Antibody Fv design against a DUF1364 domain-containing protein from Ralstonia mannitolilytica

Target sequence, possibly one domain of the protein: MTYRDRKLLSVIHELPCMNCGIHGMTQAAHRNEGKGMGIKTSDALVAALCVDCHRELDSGKNWLREERRDFWNRMYVKTMQQLIERGLIEVAK

Starting heavy and light chains: VH: EVQLVESGGGLVQPGRSLKLSCLASGSTSNIFYMKWIRQAPGKGLEWVASIDDDGDDKYYADTVKGRFTISRDNARNTLYLQMTSLRSEDTALYYCAATLFGDGGTAYDFWGPGTVVTVSS VL: EIVLTQSPTTMAASPGEKVTLNCLASSSVYLITWYQQKSGASPKLWIYGTSKLASGVPNRFSGSGSGTSYSLAISSMEAEDVATYYCLHHGFSGGLTFGAGTKLELK

Predicted complex (target, then binder):
């Protein structure tokens, strides 16, 4: 019962990269922890990262597992902050 | 419709300090990343430093690390570059640039006209 | 650290000619940004995300590339296209790398 939300992912694609600030190629970088075999985690657990930063997070060889998790968490915090502060997500009535 | 205006440039001796300012006006709530980029006379563009929207993440070119500090005051819509231990190689036109959130994901940024820093004995 | 090598250093083109400016990255990347700078003016964002035109950029411009090889193309040169063009990569560690620029002149 994994949460899926295409509208949220569409909004994520419109944000700048939370790491480097570039526009135009932002991906929804799902949390890697808790993944099943080839299944993405909840769409509520996405960070806005450009393709280069997302690739480095997923495939960079210089990361300890804890460092990778901490970086993703920091990017997720920034993503949620922007979604709420810019009115892209609202508390339900 | 953001306008950026740099100030604080001037002629200084090597080893001295300067503080550059960049005032943002207009629709400033859309500003995300801000940057300092410099251009030596007759040369190309060189990135100096970047800062994110709330100032938590700051990045510096290797050529300025330990000597320059970027900061921003969002209440005053002002970006700063504190420069210390200035060298002749720091002589350049210093641009302030801001990355904005675009309508429909279209990217755009704005640059100021720059402020000249000359480091000479 | 990524190094961007632009070629040619200077290029001249007659009105109506096709122009291609090259940007070579020292290792594989996905995204290259292009800036246009006219003499005496501040740079302007021209192409982002490798191939997307910034607001106000004429449709005669295009960006393309993959891996280490990227280009900016003008399908038909116009006098207003005279400028220096810089490619740029945003590094993961927060750094930005500019190429040295290609100066495009009218023949």
């Amino acid at each position: 019962m994994t949460y899926r939300d295409r509208k949220l992912l569409s909004v994520i694609h419109e944000l700048p990269c939370m790491n480097c600030g570039i526009h135009g190629m932002t991906q929804a970088a799902h949390r890697n922890e808790g993944k099943g075999m080839g299944i993405k985690t909840s769409d509520a657990l996405v960070a806005a990262l450009c393709v280069d930063c997302h690739r480095e997070l997923d495939s960079g060889k210089n990361w300890l597992r804890e460092e990778r998790r901490d970086f993703w968490n920091r990017m997720y915090v920034k993503t949620m902050q922007q979604l709420i502060e810019r009115g892209l997500i609202e508390v339900a009535k | 419709e953001v306008q950026l205006v740099e100030s604080g440039g001037g002629l200084v001796q090597p080893g001295r300090s300067l503080k550059l300012s960049c005032l943002a006006s207009g629709s400033t709530s859309n500003i995300f990343y801000m940057k300092w980029i410099r251009q030596a006379p007759g040369k190309g563009l060189e990135w100096v430093a970047s800062i994110d929207d709330d100032g938590d993440d700051k990045y510096y070119a290797d050529t300025v690390k330990g000597r320059f500090t970027i900061s921003r005051d969002n209440a005053r819509n002002t970006l700063y570059l504190q420069m210390t231990s200035l060298r002749s190689e720091d002589t350049a036109l210093y641009y302030c640039a801001a990355t904005l959130f675009g309508d429909g994901g279209t990217a755009y940024d704005f640059w100021g006209p720059g402020t000249v820093v000359t480091v000479s004995s | 650290e990524i190094v961007l090598t632009q070629s040619p250093t200077t290029m001249a083109a007659s009105p109506g000619e096709k122009v291609t400016l090259n940007c070579l990255a020292s290792s594989s990347v996905y995204l290259i940004t292009w800036y246009q700078q006219k003499s005496g003016a501040s740079p302007k964002l021209w192409i982002y995300g490798t191939s997307k035109l910034a607001s106000g950029v004429p449709n005669r411009f295009s960006g393309s590339g993959s891996g280490t090889s990227y280009s900016l193309a003008i399908s038909s040169m116009e006098a207003e296209d005279v400028a220096t063009y810089y490619c740029l990569h945003h590094g993961f560690s927060g750094g930005l790398t500019f190429g040295a620029g290609t100066k495009l002149e009218l023949k």

The site centered on the target's loop from Pro16 to Met25. The heavy chain also reached helical residues Arg74, Lys78, Gln82 and Arg86, while the light chain covered the helix around Asp52. Antibody residues are labeled heavy or light and numbered sequentially along each chain; all others belong to the target. Every structure and outcome here was computed, not measured. Each trial mutated the best design so far, the incumbent, and was compared with it.

Trial 1 changed heavy isoleucine 31 to lysine in CDR-H1, where the isoleucine grazed Arg86. The variant ranked far lower and had no reliable modeled pose. A positive charge near Arg86 may have been repelled, but no contacts were available to confirm this.

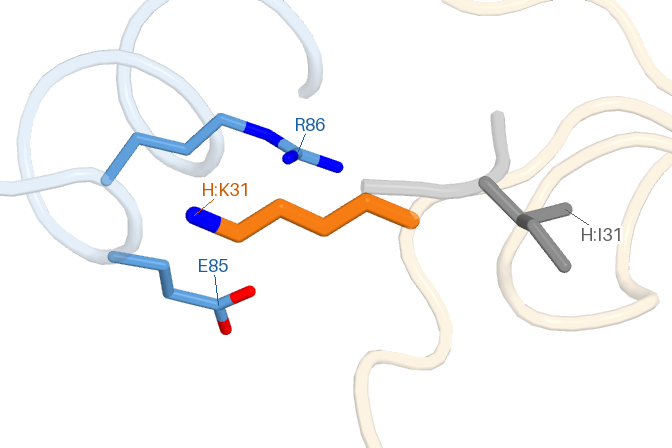
Heavy isoleucine 31 to lysine, overlaid on the incumbent's pose near Glu85 and Arg86, with the old side chain gray, the new one orange and target residues blue. Only one of the repeated predictions is pictured each time, with dashes for its possible hydrogen bonds; the text goes by what most predictions agree on, which may be fewer bonds.

Trial 2 changed heavy aspartate 53 to proline in CDR-H2. The aspartate had hydrogen-bonded to Gln82. The design ranked higher and became the incumbent. Proline made no lasting target contact, but heavy Phe32 now packed against Gln82 and heavy Tyr33 gained a hydrogen bond to the Met18 backbone. Proline may have helped by settling the neighboring loop.

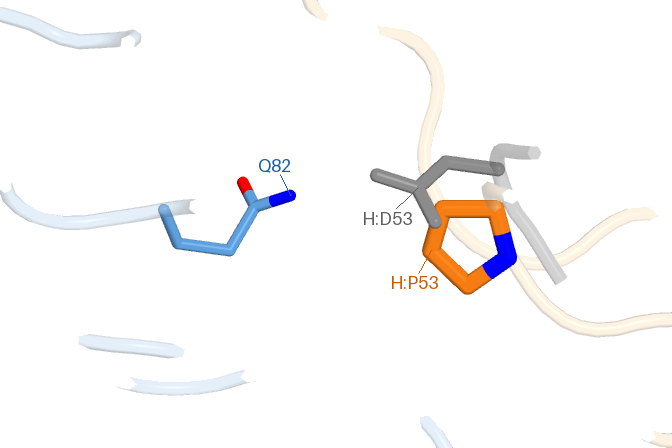
Heavy aspartate 53 to proline, with Gln82.

Trial 3 combined heavy tyrosine 33 to aspartate with light glycine 49 to asparagine. The tyrosine had lain against Cys20 and Gly21 and bonded to the backbone of Met18 and Asn19; the glycine had skimmed Met25. The pair was computed to be unfavorable. Heavy Asp33 hardly reached the loop, while light Asn49 met Gly24 and light Lys52 lost its hydrogen bond there. Losing the aromatic cover was a plausible cause, though neither mutation was isolated.

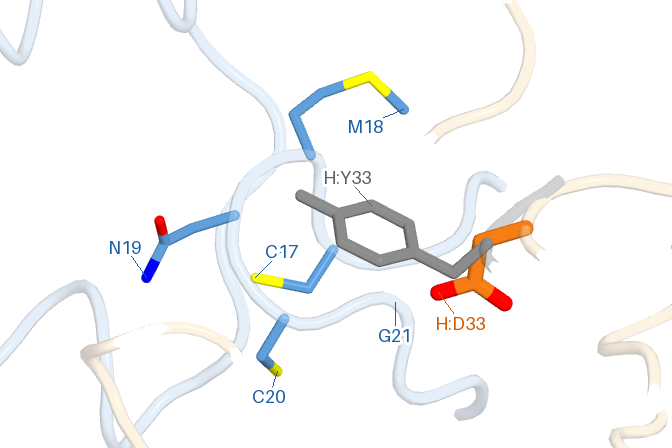
Heavy tyrosine 33 to aspartate, with Cys17 through Gly21.

Trial 4 repeated heavy isoleucine 31 to lysine, now alongside heavy Pro53, with the isoleucine still at the edge of Arg86. It was again predicted to be severely damaging and gave no dependable pose, so the proline had not rescued it.

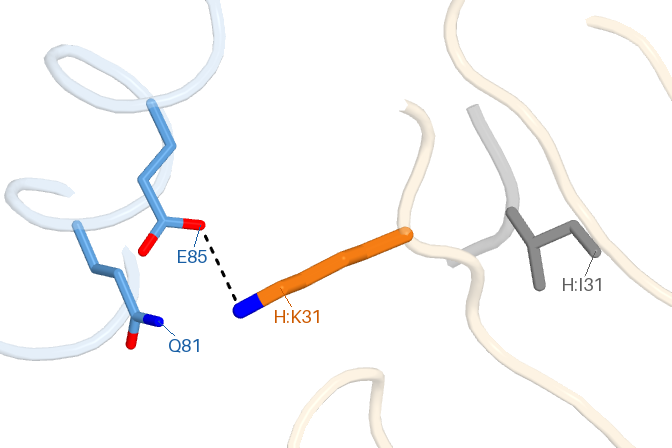
Heavy isoleucine 31 to lysine, with Gln81 and Glu85.

Trial 5 paired heavy phenylalanine 101 to lysine with light leucine 31 to glycine. The phenylalanine, in CDR-H3, had contacted Leu15, Pro16 and Arg86. The leucine, in CDR-L1, had packed against Met25, Cys50 and Val51, with its backbone bonded to Asp52. The variant ranked lower. Its pose shifted, heavy Lys101 kept only Arg86, and light Gly31 just brushed Asp52. Stripping hydrophobic contact from both chains probably loosened the fit.

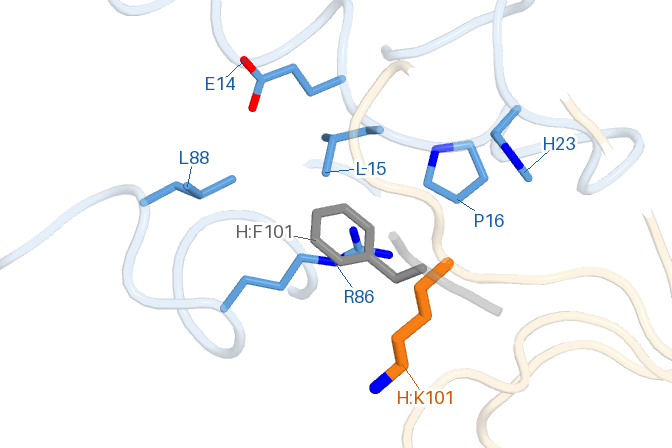
Heavy phenylalanine 101 to lysine, with Glu14, Leu15, Pro16, His23, Arg86 and Leu88.

Trial 6 changed heavy serine 29, then in marginal contact with Arg86, to histidine. The mutation was predicted to be tolerated, without clear benefit, and the incumbent stayed. The histidine's backbone bonded to Arg86, an interaction that needs no particular side chain.

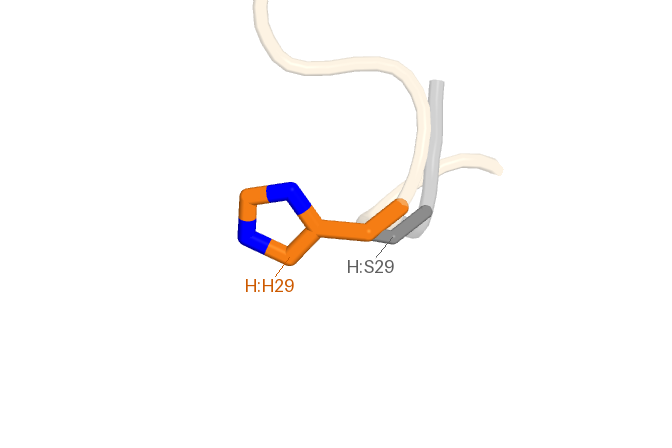
Heavy serine 29 to histidine, with no target residue close enough to draw.

Trial 7 changed light leucine 31 to phenylalanine, at the patch formed by Met25, Cys50 and Val51. This was computed to be unfavorable. The ring reached Ile22, but the Cys50 contact and the backbone bond to Asp52 disappeared, as did light His89's contact with Asp52. The ring was probably too bulky to let the loop sit closely.

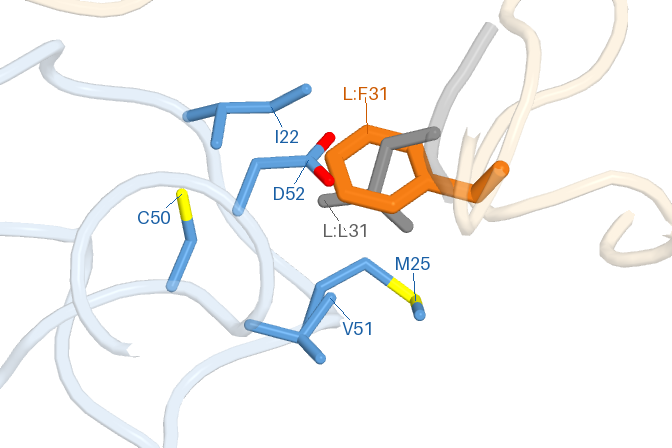
Light leucine 31 to phenylalanine, with Ile22, Met25, Cys50, Val51 and Asp52.

Trial 8 combined heavy aspartate 52 to tyrosine with light leucine 31 to tyrosine. The aspartate had formed a salt bridge with Lys78, and the leucine had covered the Met25 patch. The design ranked far lower. Heavy Tyr52 lay against Lys78 and bonded to Gln82, but offered no complementary charge. Light Tyr31, like phenylalanine, lost Cys50 and the backbone bond to Asp52. Both changes may have contributed.

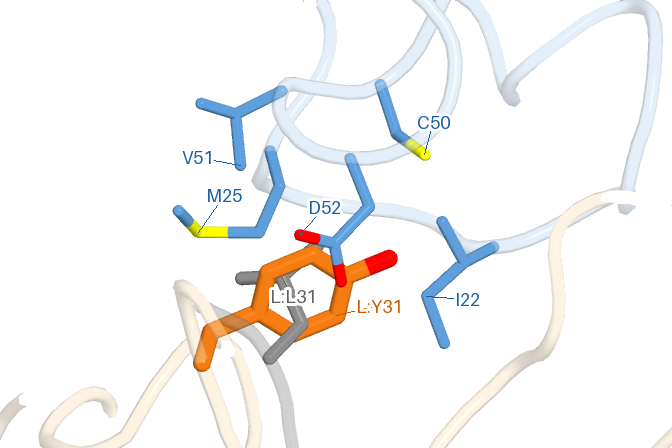
Light leucine 31 to tyrosine, with Ile22, Met25, Cys50, Val51 and Asp52.

Trial 9 changed heavy phenylalanine 32 to alanine and heavy leucine 100 to aspartate. The ring had spanned Pro16, Met18, Gly21 and Gln82, while the leucine's backbone bonded to His23. Together they were predicted to be damaging. Heavy Asp100 preserved that bond, but heavy Ala32 only grazed Pro16, and heavy Tyr33 lost its hold on Asn19 and Cys20. The missing ring seemed the likelier cause, although the added charge could not be excluded.

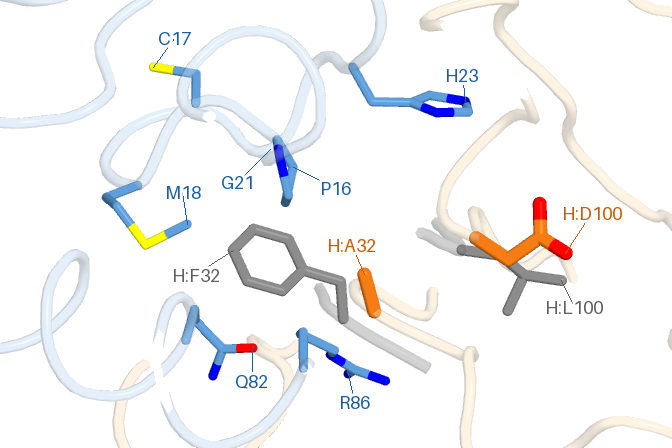
Heavy phenylalanine 32 to alanine and leucine 100 to aspartate, with Pro16, Cys17, Met18, Gly21, His23, Gln82 and Arg86.

Trial 10 paired heavy aspartate 109 to glutamate with light valine 29 to isoleucine. The aspartate had no persistent target contact, and the valine lightly touched Asp52 and Arg55. The pair was computed to be favorable and was carried forward. Neither position gained contacts, but heavy Gly102 now bonded to His23 through its backbone and light Leu31 packed against Asp52. The benefit may have come indirectly, through loop shape.

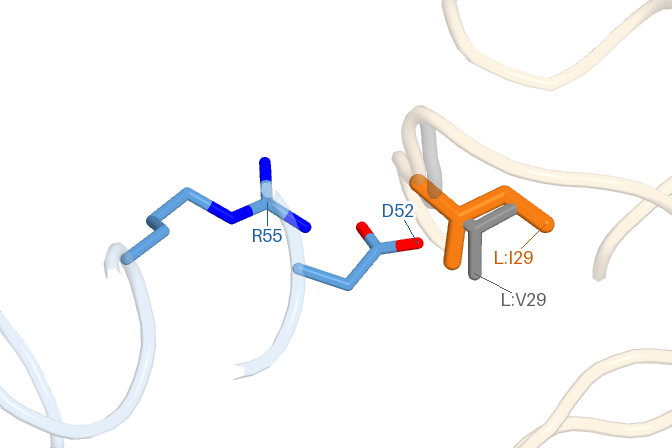
Light valine 29 to isoleucine, with Asp52 and Arg55.

Trial 11 changed light phenylalanine 92 to leucine in CDR-L3. The ring had nestled among Cys53, Glu56, Trp63 and Phe71, with the backbone bonded to Asn19. The variant ranked lower. Leucine kept the same partners, so the contacts alone did not explain the drop; an aromatic ring may fit better beside Trp63 and Phe71.

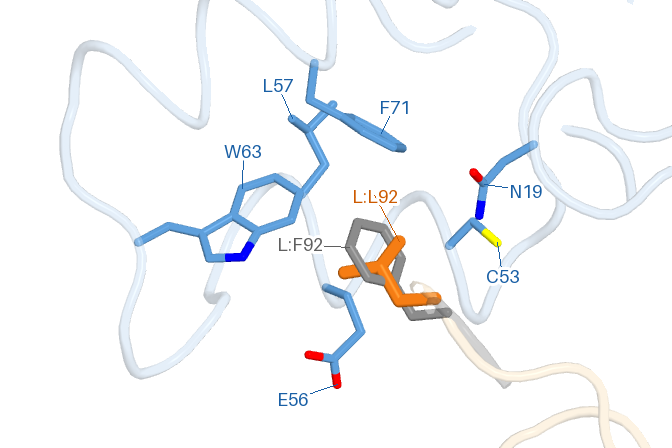
Light phenylalanine 92 to leucine, with Asn19, Cys53, Glu56, Leu57, Trp63 and Phe71.

Trial 12 changed heavy tyrosine 33 to tryptophan. The tyrosine had covered Cys20 and Gly21 and bonded to the Met18 and Asn19 backbone. Predicted to be advantageous, this design became the incumbent. Tryptophan gave up the hydrogen bonds and lay across Asn19, Cys20 and Gly21. Broad ring contact apparently mattered more here than polar bonding, consistent with the aspartate in trial 3.

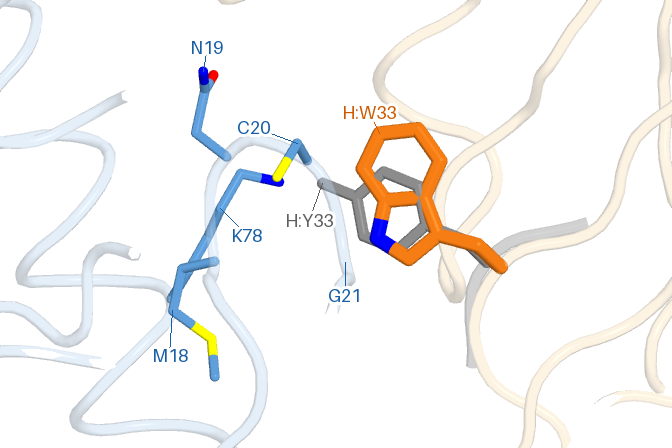
Heavy tyrosine 33 to tryptophan, with Met18 through Gly21 and Lys78.

Trial 13 combined heavy glycine 102 to asparagine with light leucine 31 to isoleucine. The glycine's backbone had bonded to His23, and the leucine had contacted Ile22, Met25, Cys50, Val51 and Asp52. The pair ranked higher and both mutations were kept. All those contacts persisted, leaving the gain unexplained. Asparagine may have restrained CDR-H3, or isoleucine may have fitted the patch more snugly.

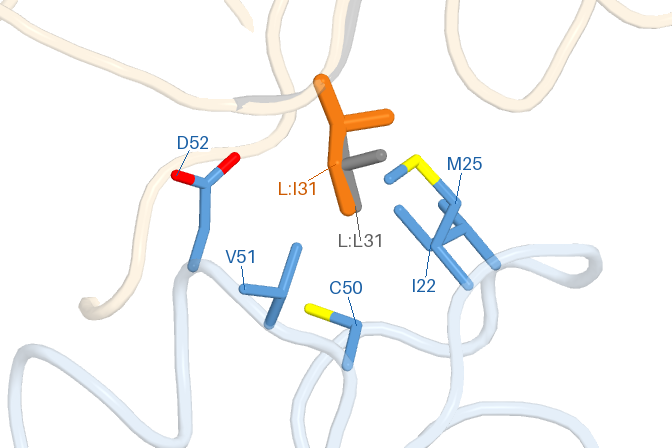
Light leucine 31 to isoleucine, with Ile22, Met25, Cys50, Val51 and Asp52.

Trial 14 changed heavy tryptophan 33 to tyrosine and heavy threonine 106 to asparagine. The tryptophan had covered Asn19 through Gly21, and the threonine had skimmed His23. The result was computed to be unfavorable. Tyrosine recovered its hydrogen bonds, while heavy Asn106 made no steady contact. This agreed with trial 12, though the asparagine may have shared responsibility.

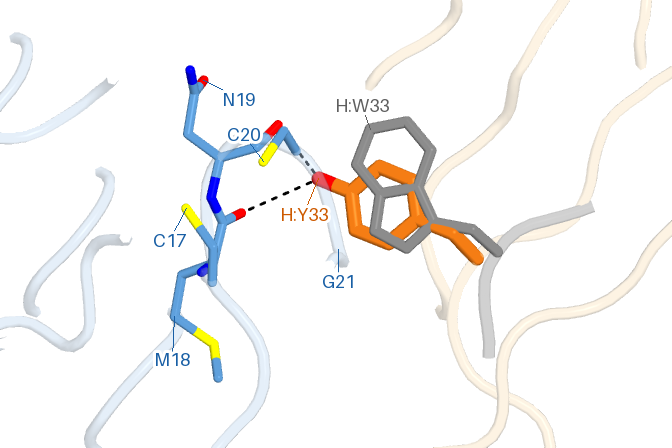
Heavy tryptophan 33 to tyrosine, with Cys17 through Gly21.

Trial 15 changed light serine 28, which brushed Arg55, to asparagine. The ranking was essentially unchanged and the incumbent remained. Asparagine held no stable contact, suggesting that this peripheral position contributed little.

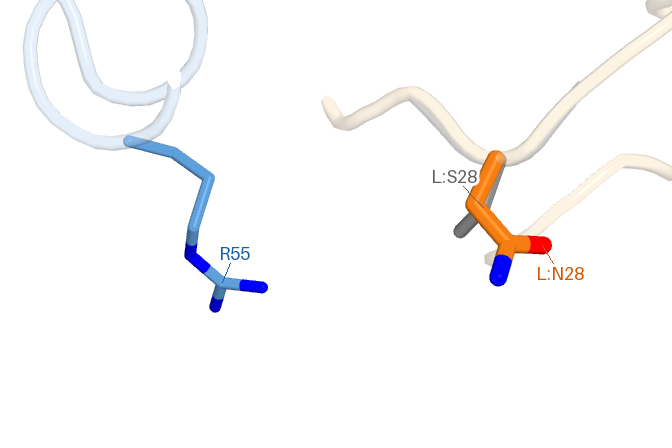
Light serine 28 to asparagine, with Arg55.

Trial 16 paired heavy phenylalanine 101 to leucine with light tyrosine 30 to glycine. The phenylalanine had contacted Leu15, Pro16, Gln82 and Arg86; the tyrosine had rested on Val51, Asp52 and Arg55. The design ranked lower. Heavy Leu101 retained only Pro16 and Arg86, light Gly30 kept just the backbone bond to Asp52, and CDR-H3 lost contact with Glu14 and Leu88. Reduced packing was the likely cost, but its division between the two mutations was unknown.

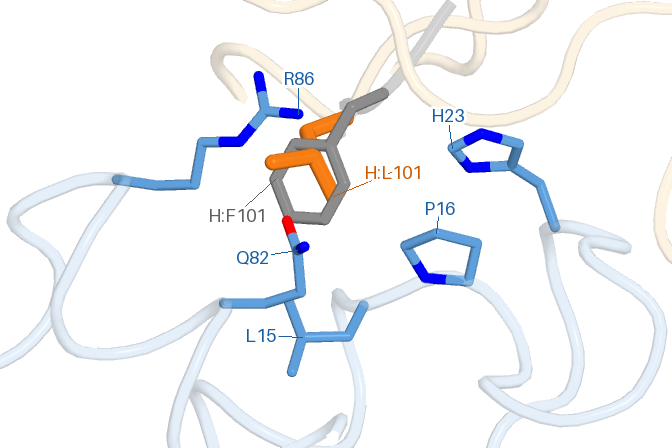
Heavy phenylalanine 101 to leucine, with Leu15, Pro16, His23, Gln82 and Arg86.

The best design was that of trial 13, carrying heavy Trp33, Pro53, Asn102 and Glu109 with light Ile29 and Ile31. It ranked far higher than the start, and its interface was predicted with confidence.

Final heavy and light chains: VH: EVQLVESGGGLVQPGRSLKLSCLASGSTSNIFWMKWIRQAPGKGLEWVASIDPDGDDKYYADTVKGRFTISRDNARNTLYLQMTSLRSEDTALYYCAATLFNDGGTAYEFWGPGTVVTVSS VL: EIVLTQSPTTMAASPGEKVTLNCLASSSIYIITWYQQKSGASPKLWIYGTSKLASGVPNRFSGSGSGTSYSLAISSMEAEDVATYYCLHHGFSGGLTFGAGTKLELK

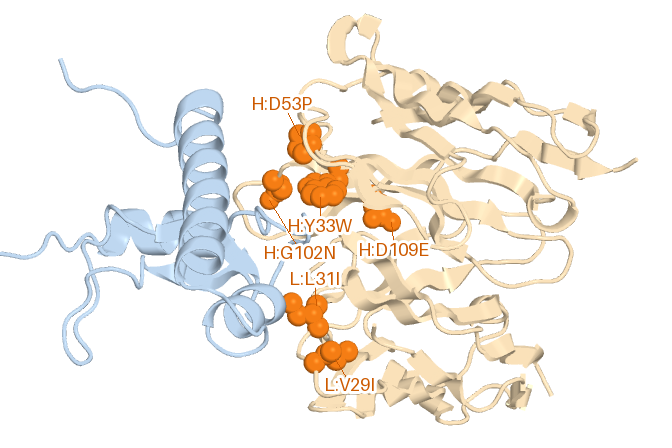
The final complex, with the target pale blue, the antibody pale orange and side chains that differ from the start as orange spheres.

For this target, the predictions favored aromatic cover at the center of the site and charge pairing at its side. The clearest preferences were tryptophan at heavy 33, over Asn19 through Gly21, and phenylalanine at light 92, beside Trp63 and Phe71. Paired mutations also supported keeping heavy Phe32 and Phe101 around Pro16, and light Tyr30 against Val51 through Arg55. Light 31 suited a branched aliphatic side chain that preserved the backbone bond to Asp52, and heavy 53 favored proline over aspartate. Heavy Asp52 and Asp57 supplied salt bridges to the basic patch of Arg74 and Lys78, although neither was tested alone. The predictions argued against lysine at heavy 31, aromatic rings at light 31, and shrinking the aromatic side chains that carried the interface.